This site on the glutathione-dependent formaldehyde-activating protein (GFA) from Pseudomonadota poses a mixed chemical problem. Its strands expose aromatic and small nonpolar side chains, while nearby loops carry three aspartates and an arginine. A binder, here a nanobody, has to cover the oily surface without stranding those charges away from water.

Target: MTQDYTGSCLCGAIAFELTGDIAAFFLCYCSRCRKGTGSAHAANLFAPDALIYWTRGAEHLRQYQHNNSRHCRSFCPTCASPMPQVQPDCIVIPAGCLDQVPEVPISAGICWSDRAKWVDGIAAADKTDGLPQNHSRR

Starting nanobody: DVQLQASGGGSVQAGGSLRLSCVASQNIVIVIFSGWYRQVPGSQRERVALIVNEKEKYAGSVEGRFTISRDNAKNSIYLQMNNLKPEDSAVYYCRAFQFRSYWGQGTQVTVSS

The predicted pose of the binder on its target:
């Protein structure tokens, strides 16, 4: 089934539409992905059979290729938001830049053995509905 | 460089079965996805089945009739096709995606009524 998605960078300088099926959703915990996102993982969608249309600011995209590796990032240079990377036969989309929930479940966490130790505590951590407050109710 | 060799096509009557095989030239134990596509002359190649981390996804037209599987020890991807229909006739291509796509050369499936 063909799906339509929209997305943008944080500052809005770059925007896009994605038409087609998303085949896979991986969370990569390798050190390069952690450094690239500044977080636990990179959450990447893989859309080998989709088409992308840049609705705003495609000429502003910047790319970083890490030496002697396949690690490559596309991003907005103004706000640093990760952006879709168009490869010859696949579009790789950072999940956080989509406006809709992708219609594919998380396929796996990969490079799991490289995860930061604190990742193991995420599930058990307290969850609040906003900034931490209301500790008086204890 | 990885090369995929597809085989198992042939001619069968409607209601019949075929099993397609796709053997990789190198060990590709971990891929982002692998799958089978098909193409009828004059049409775009369409996705038939995918396998992503041991989970299968099928086109609606083949769900319940086709089964994709992978044998990592043999570097192989399979498509079991049951209850074949004339509209299943096509060239079938296997695909494996790691950091780029690798495609098989295609194997012809012909289903006669």

All structures and binding outcomes here come from computation, not measurement. Numbering runs sequentially along each chain, not by an antibody scheme. Every swap is in the binder, and each variant is compared with the working design, the best so far.

## Variant 1

Is any binding penalty predicted from F to I at positions 97 and 99 with R to Y at 100? Yes, a large one. In the starting CDR3, F97 rests on target F46 and C90, F99 lies against target R70, and R100 grazes target D89. The variant has no reliable pose, so its contacts are unknown. Branched isoleucines may cover this surface less well than flat rings.

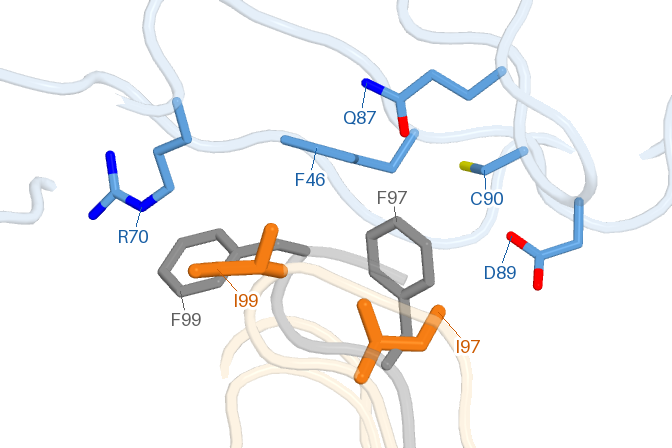
F to I at 97 and 99, laid onto the earlier pose near target F46, R70 and C90, with old side chains gray, new ones orange and target residues blue. Throughout, dashed lines are the polar contacts of just the one model drawn; the description keeps to bonds found in a majority of the models.

## Variant 2

Would N to H at position 53, K to R at 55, F to W at 97 and Q to D at 98 weaken predicted binding? No, it improves greatly. In CDR3, W97 keeps target F46 and C90, adds Q87 and V92, and hydrogen-bonds to the P88 backbone. D98 forms a salt bridge and backbone hydrogen bond with target R70, where Q98 had no steady partner. In CDR2, H53 keeps target F26 and trades a bond to the S107 backbone for packing on A108, while R55 only brushes target P105.

The larger ring and paired charge are plausible causes, though neither is tested alone. All four swaps enter the working design.

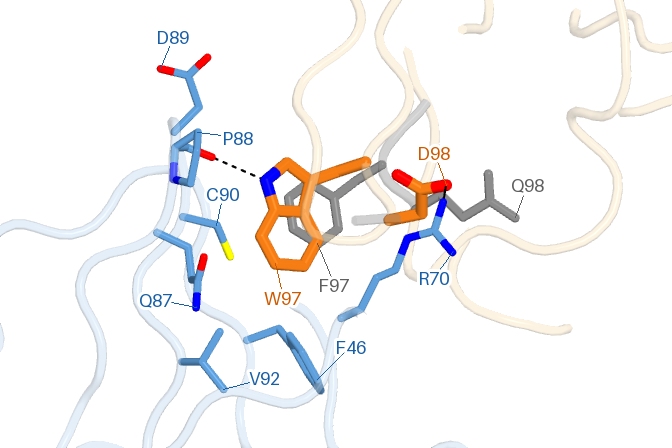
F to W at 97 and Q to D at 98, near target F46, R70, Q87 and P88.

## Variant 3

Are V to F at position 31, K to M at 57 and F to Y at 99 a predicted gain, loss or neutral change? Neutral. CDR1 position 31 makes no steady contact either way. M57 gives up lysine's salt bridge to target D21 and bond to the I22 backbone, and packs on A23 instead. Y99 keeps the same target neighbors, F46, R70 and Q87. The working design stays.

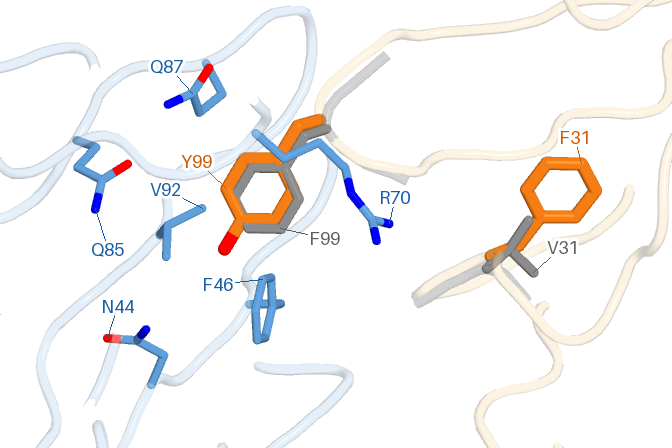
F to Y at 99 and V to F at 31, with target F46, R70 and Q87.

## Variant 4

What binding outcome is expected from F to K at position 33, D to E at 98 and R to H at 100? Likely severe impairment, with no dependable pose. F33 in CDR1 covers target P48 and C90, a nonpolar spot that probably suits lysine poorly. The longer E98 might also fit target R70 badly. R100 has no steady contact to lose.

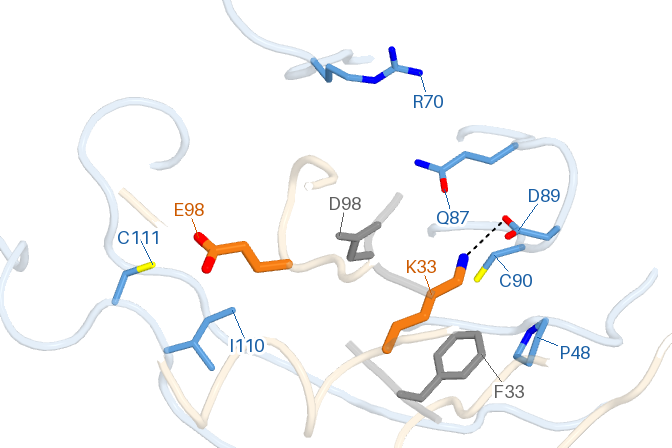
F to K at 33 and D to E at 98, with target P48, R70 and C90.

## Variant 5

Do R to W at position 55, R to E at 95 and W to Y at 97 make a better binder in the model? No, a far worse one. CDR3's R95 pairs with target D49 and bonds to the D89 backbone, whereas E95 merely grazes D89, bringing negative charge to an acidic area. The framework suffers too: Y37 loses target D49, and R47 loses target D21. Y97 hydrogen-bonds to target Q87 but gives up V92 and the P88 backbone. W55 finds no steady partner.

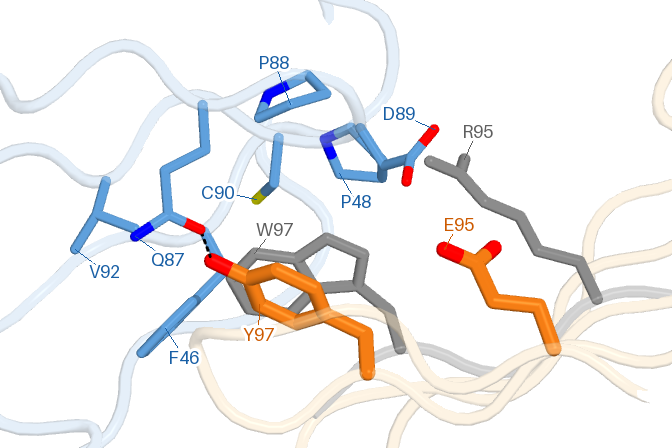
W to Y at 97 and R to E at 95, near target F46, Q87 and D89.

## Variant 6

Do I to V at position 32, L to F at 50 and H to F at 53 make the modelled association less stable? Yes, much less. In CDR1, I32 spans target F26 and F46, but the shorter V32 reaches only F26. F50 remains a marginal contact, and F53 adds target S107 to its packing. Meanwhile, binder F33 leaves target P48 and C90, suggesting that CDR1 no longer sits snugly.

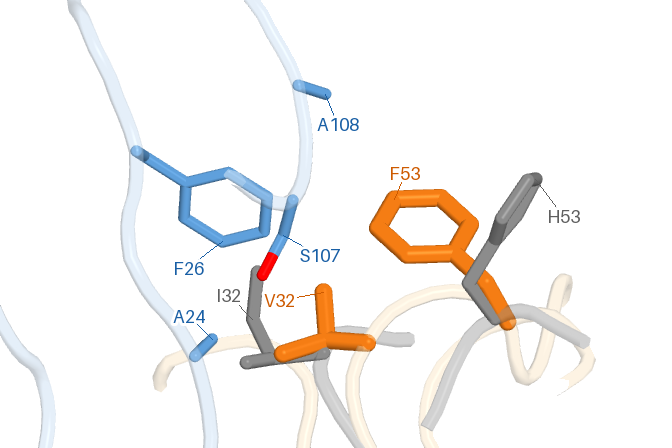
H to F at 53 and I to V at 32, with the old binder laid onto the new pose near target F26, S107 and A108.

## Variant 7

Is there a predicted penalty from F to Y at position 33, H to N at 53, D to N at 98 and S to D at 101? Yes, a heavy one, and the pose shifts. Uncharged N98 loses target R70, while D101 puts a negative charge beside target D89, where serine made a hydrogen bond. Y33 bonds to target D49 but leaves C90, and N53 exchanges packing on target F26 and A108 for bonds to the I22 and A23 backbone. The new bonds apparently cannot offset the lost packing and poorer charge matching.

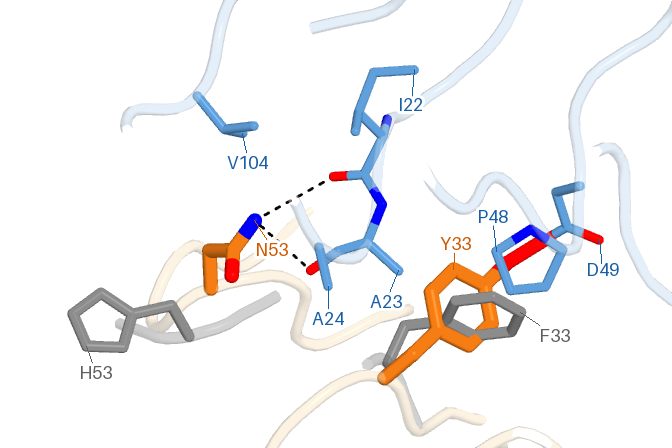
H to N at 53 and F to Y at 33, with the old binder laid onto the new pose near target I22, A23 and D49.

## Variant 8

Would a variant with R to H at position 95, W to Y at 97 and D to T at 98 be expected to bind less well? Yes, far less well. Short and mostly uncharged, H95 loses target D49 and D89, and binder Y37 again lets go of D49. Y97 again misses target V92 and the P88 backbone. T98 still hydrogen-bonds to target R70 but cannot form a salt bridge.

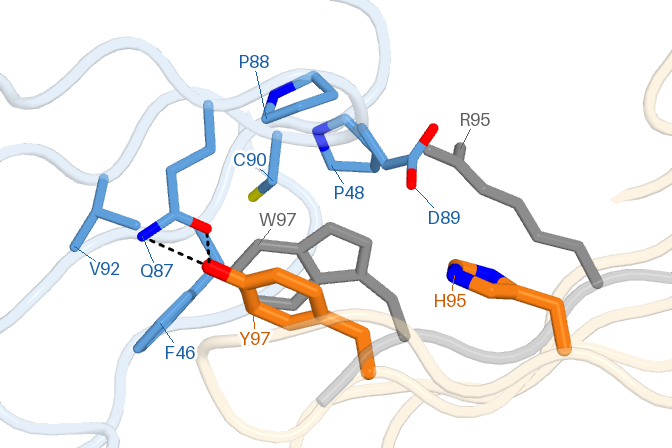
W to Y at 97 and R to H at 95, near target F46, P88 and D89.

## Variant 9

Do K to M at position 57, F to Y at 99 and S to N at 101 amount to a predicted gain, loss or neither? A gain. M57 again exchanges polar contacts for packing on target A23, and Y99 keeps its neighbors. Like serine, N101 touches target P88 and hydrogen-bonds to D89. The first two swaps appeared in the neutral variant 3, which points to asparagine, although its contacts do not explain the advantage. All three are carried forward.

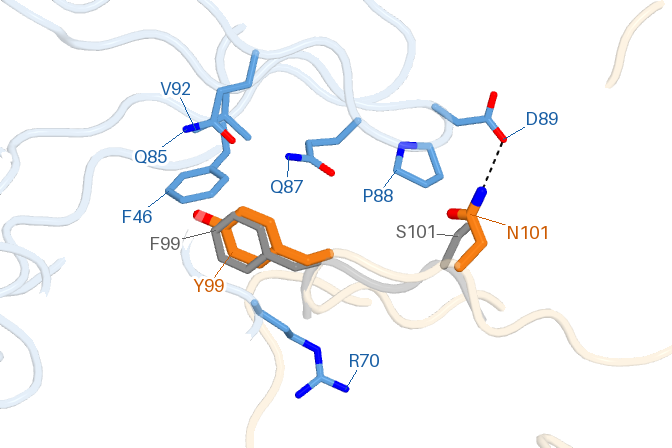
F to Y at 99 and S to N at 101, near target F46, R70, P88 and D89.

## Variant 10

How is binding expected to change with F to K at position 33, Y to F at 99 and R to G at 100? It is likely much impaired, and no trustworthy pose emerges. Removing R100 takes a like charge away from target R70, but glycine may loosen the loop. F99 served in earlier working designs, so suspicion falls more on lysine, again replacing the ring that covers target P48 and C90.

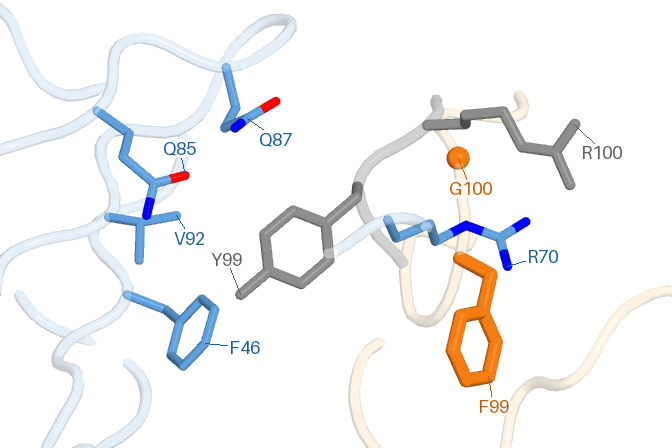
Y to F at 99 and R to G at 100, laid onto the earlier pose near target F46, R70 and Q87.

## Variant 11

Do I to T at position 32, R to W at 55 and Y to L at 99 improve predicted binding? No, it is far worse, again without a credible pose. Threonine puts a hydroxyl where I32 meets target F26 and F46, and leucine removes the ring lying against target F46, R70 and Q87. Either could spoil the packing, and W55, replacing a residue that only brushes target P105, cannot be cleared.

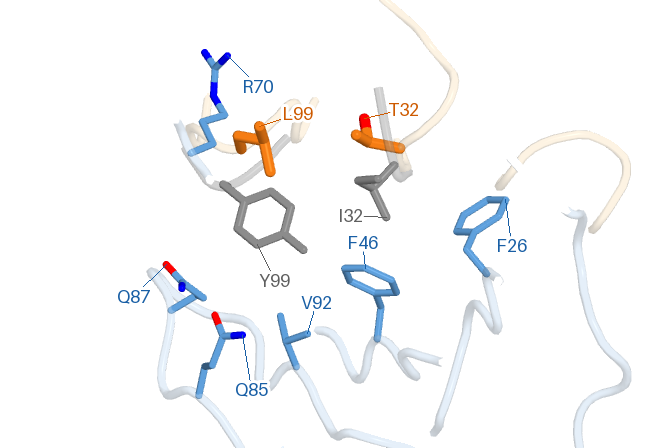
Y to L at 99 and I to T at 32, laid onto the earlier pose near target F26, F46 and R70.

## Variant 12

Do I to S at position 30, V to F at 31 and E to L at 56 destabilize the computed complex? No, stability is about the same. None of these CDR1 and CDR2 positions holds the target before or after, which probably explains their tolerance. The swaps are not kept.

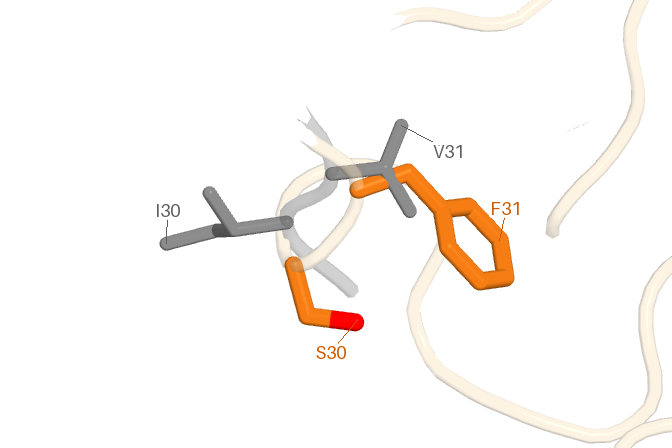
I to S at 30 and V to F at 31, with no target residue close enough to draw.

## Variant 13

Is any penalty expected from M to L at position 57, D to E at 98 and N to Y at 101? Yes, a large one, with a shifted pose. E98 keeps the charge yet scarcely reaches target R70, so side-chain length seems to matter. Bulky Y101 keeps target P88 but loses the bond to D89, and L57 moves from target A23 to P48. Binder Y37 also loses target D49.

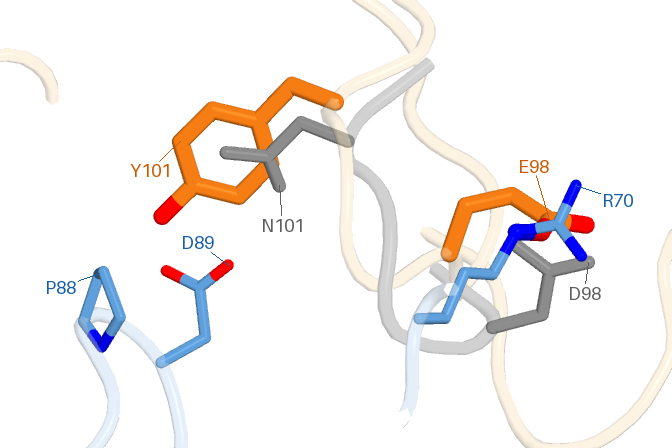
N to Y at 101 and D to E at 98, with the old binder laid onto the new pose near target R70, P88 and D89.

## Variant 14

Would V to S at position 29, I to S at 30 and V to A at 52 reduce predicted binding? No, they improve it. Positions 29 and 30 have no steady target contact either way. In CDR2, V52 packs on target A23, A24 and F26, which A52 only skims. However, binder R55 now bonds to the target's I22 backbone, and M57 reaches target D21. A smaller side chain may let the loop settle closer, though the serines could contribute. All three swaps join the working design.

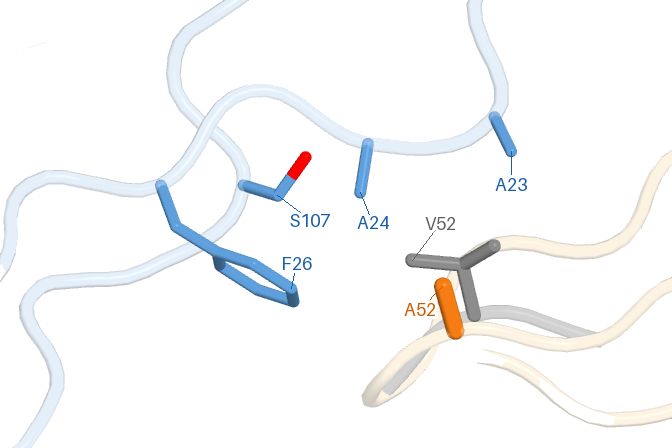
V to A at 52, beside target A23, A24 and F26.

## Variant 15

Gain, loss or neutral: what is predicted for I to V at position 32, R to Y at 95 and N to I at 101? A large loss. Y95 hydrogen-bonds to target D89 but cannot replace the salt bridge to D49. I101 packs on target P88 and D89 without asparagine's hydrogen bond. V32 again reaches just one of the two target rings, this time F46.

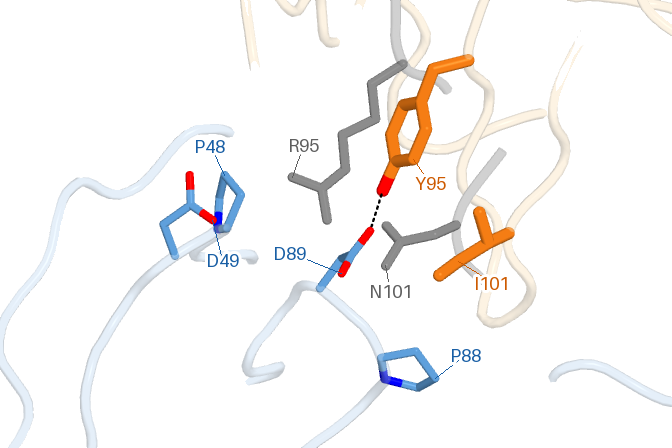
R to Y at 95 and N to I at 101, near target D49, P88 and D89.

## Variant 16

What is the expected outcome of R to K at position 55, Y to F at 99 and N to S at 101? Binding is likely impaired. R55 bonds to the target's I22 and A23 backbone and packs on V104, whereas lysine, with fewer hydrogen-bond donors, only grazes P105. F99 loses target V92, and S101 keeps its bond to target D89 but loses P88. These small losses may add up.

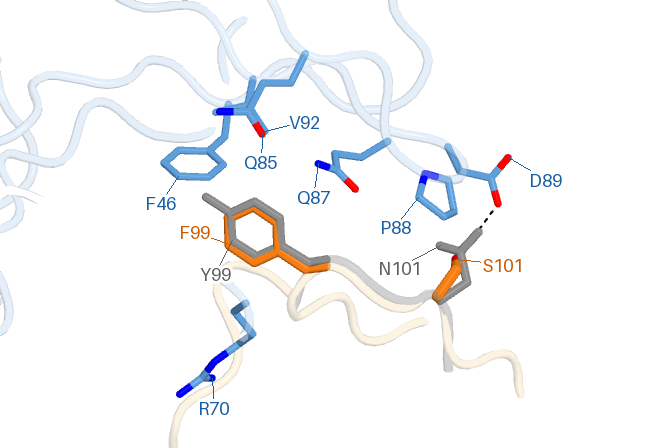
Y to F at 99 and N to S at 101, near target P88, D89 and V92.

## What the target wants

The best design is variant 14, predicted to bind far better than the start, with a confidently modelled interface.

Final nanobody: DVQLQASGGGSVQAGGSLRLSCVASQNISSVIFSGWYRQVPGSQRERVALIAHEREMYAGSVEGRFTISRDNAKNSIYLQMNNLKPEDSAVYYCRAWDYRNYWGQGTQVTVSS

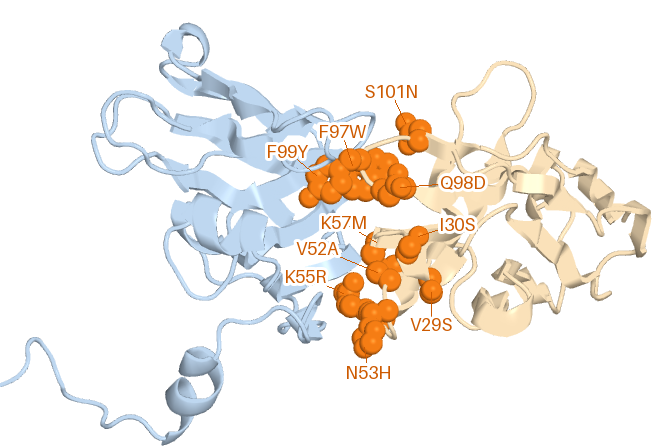
The final complex, with the target pale blue, the binder pale orange and side chains that differ from the start as orange spheres.

Since swaps come in groups, single-position preferences are inferences. The predictions favor broad coverage of the target's nonpolar surface: binder I32 across F26 and F46, F33 on P48 and C90, W97 on F46, Q87 and C90, and a ring at 99, preferably tyrosine. In CDR2, they favor H53 on target F26, a small residue at 52, R55 against the target backbone and M57 on target A23.

Around that patch, they favor matched polar partners: R95 and framework Y37 and R47 for target D49, the short acid D98 for target R70, and N101 for target D89. Binder positions 29 to 31 and 56 appear tolerant. The changes to avoid are smaller or polar side chains at 32, lysine at 33, nonaromatic residues at 97 and 99, replacement of R95 or D98, and acidic or bulky residues at 101.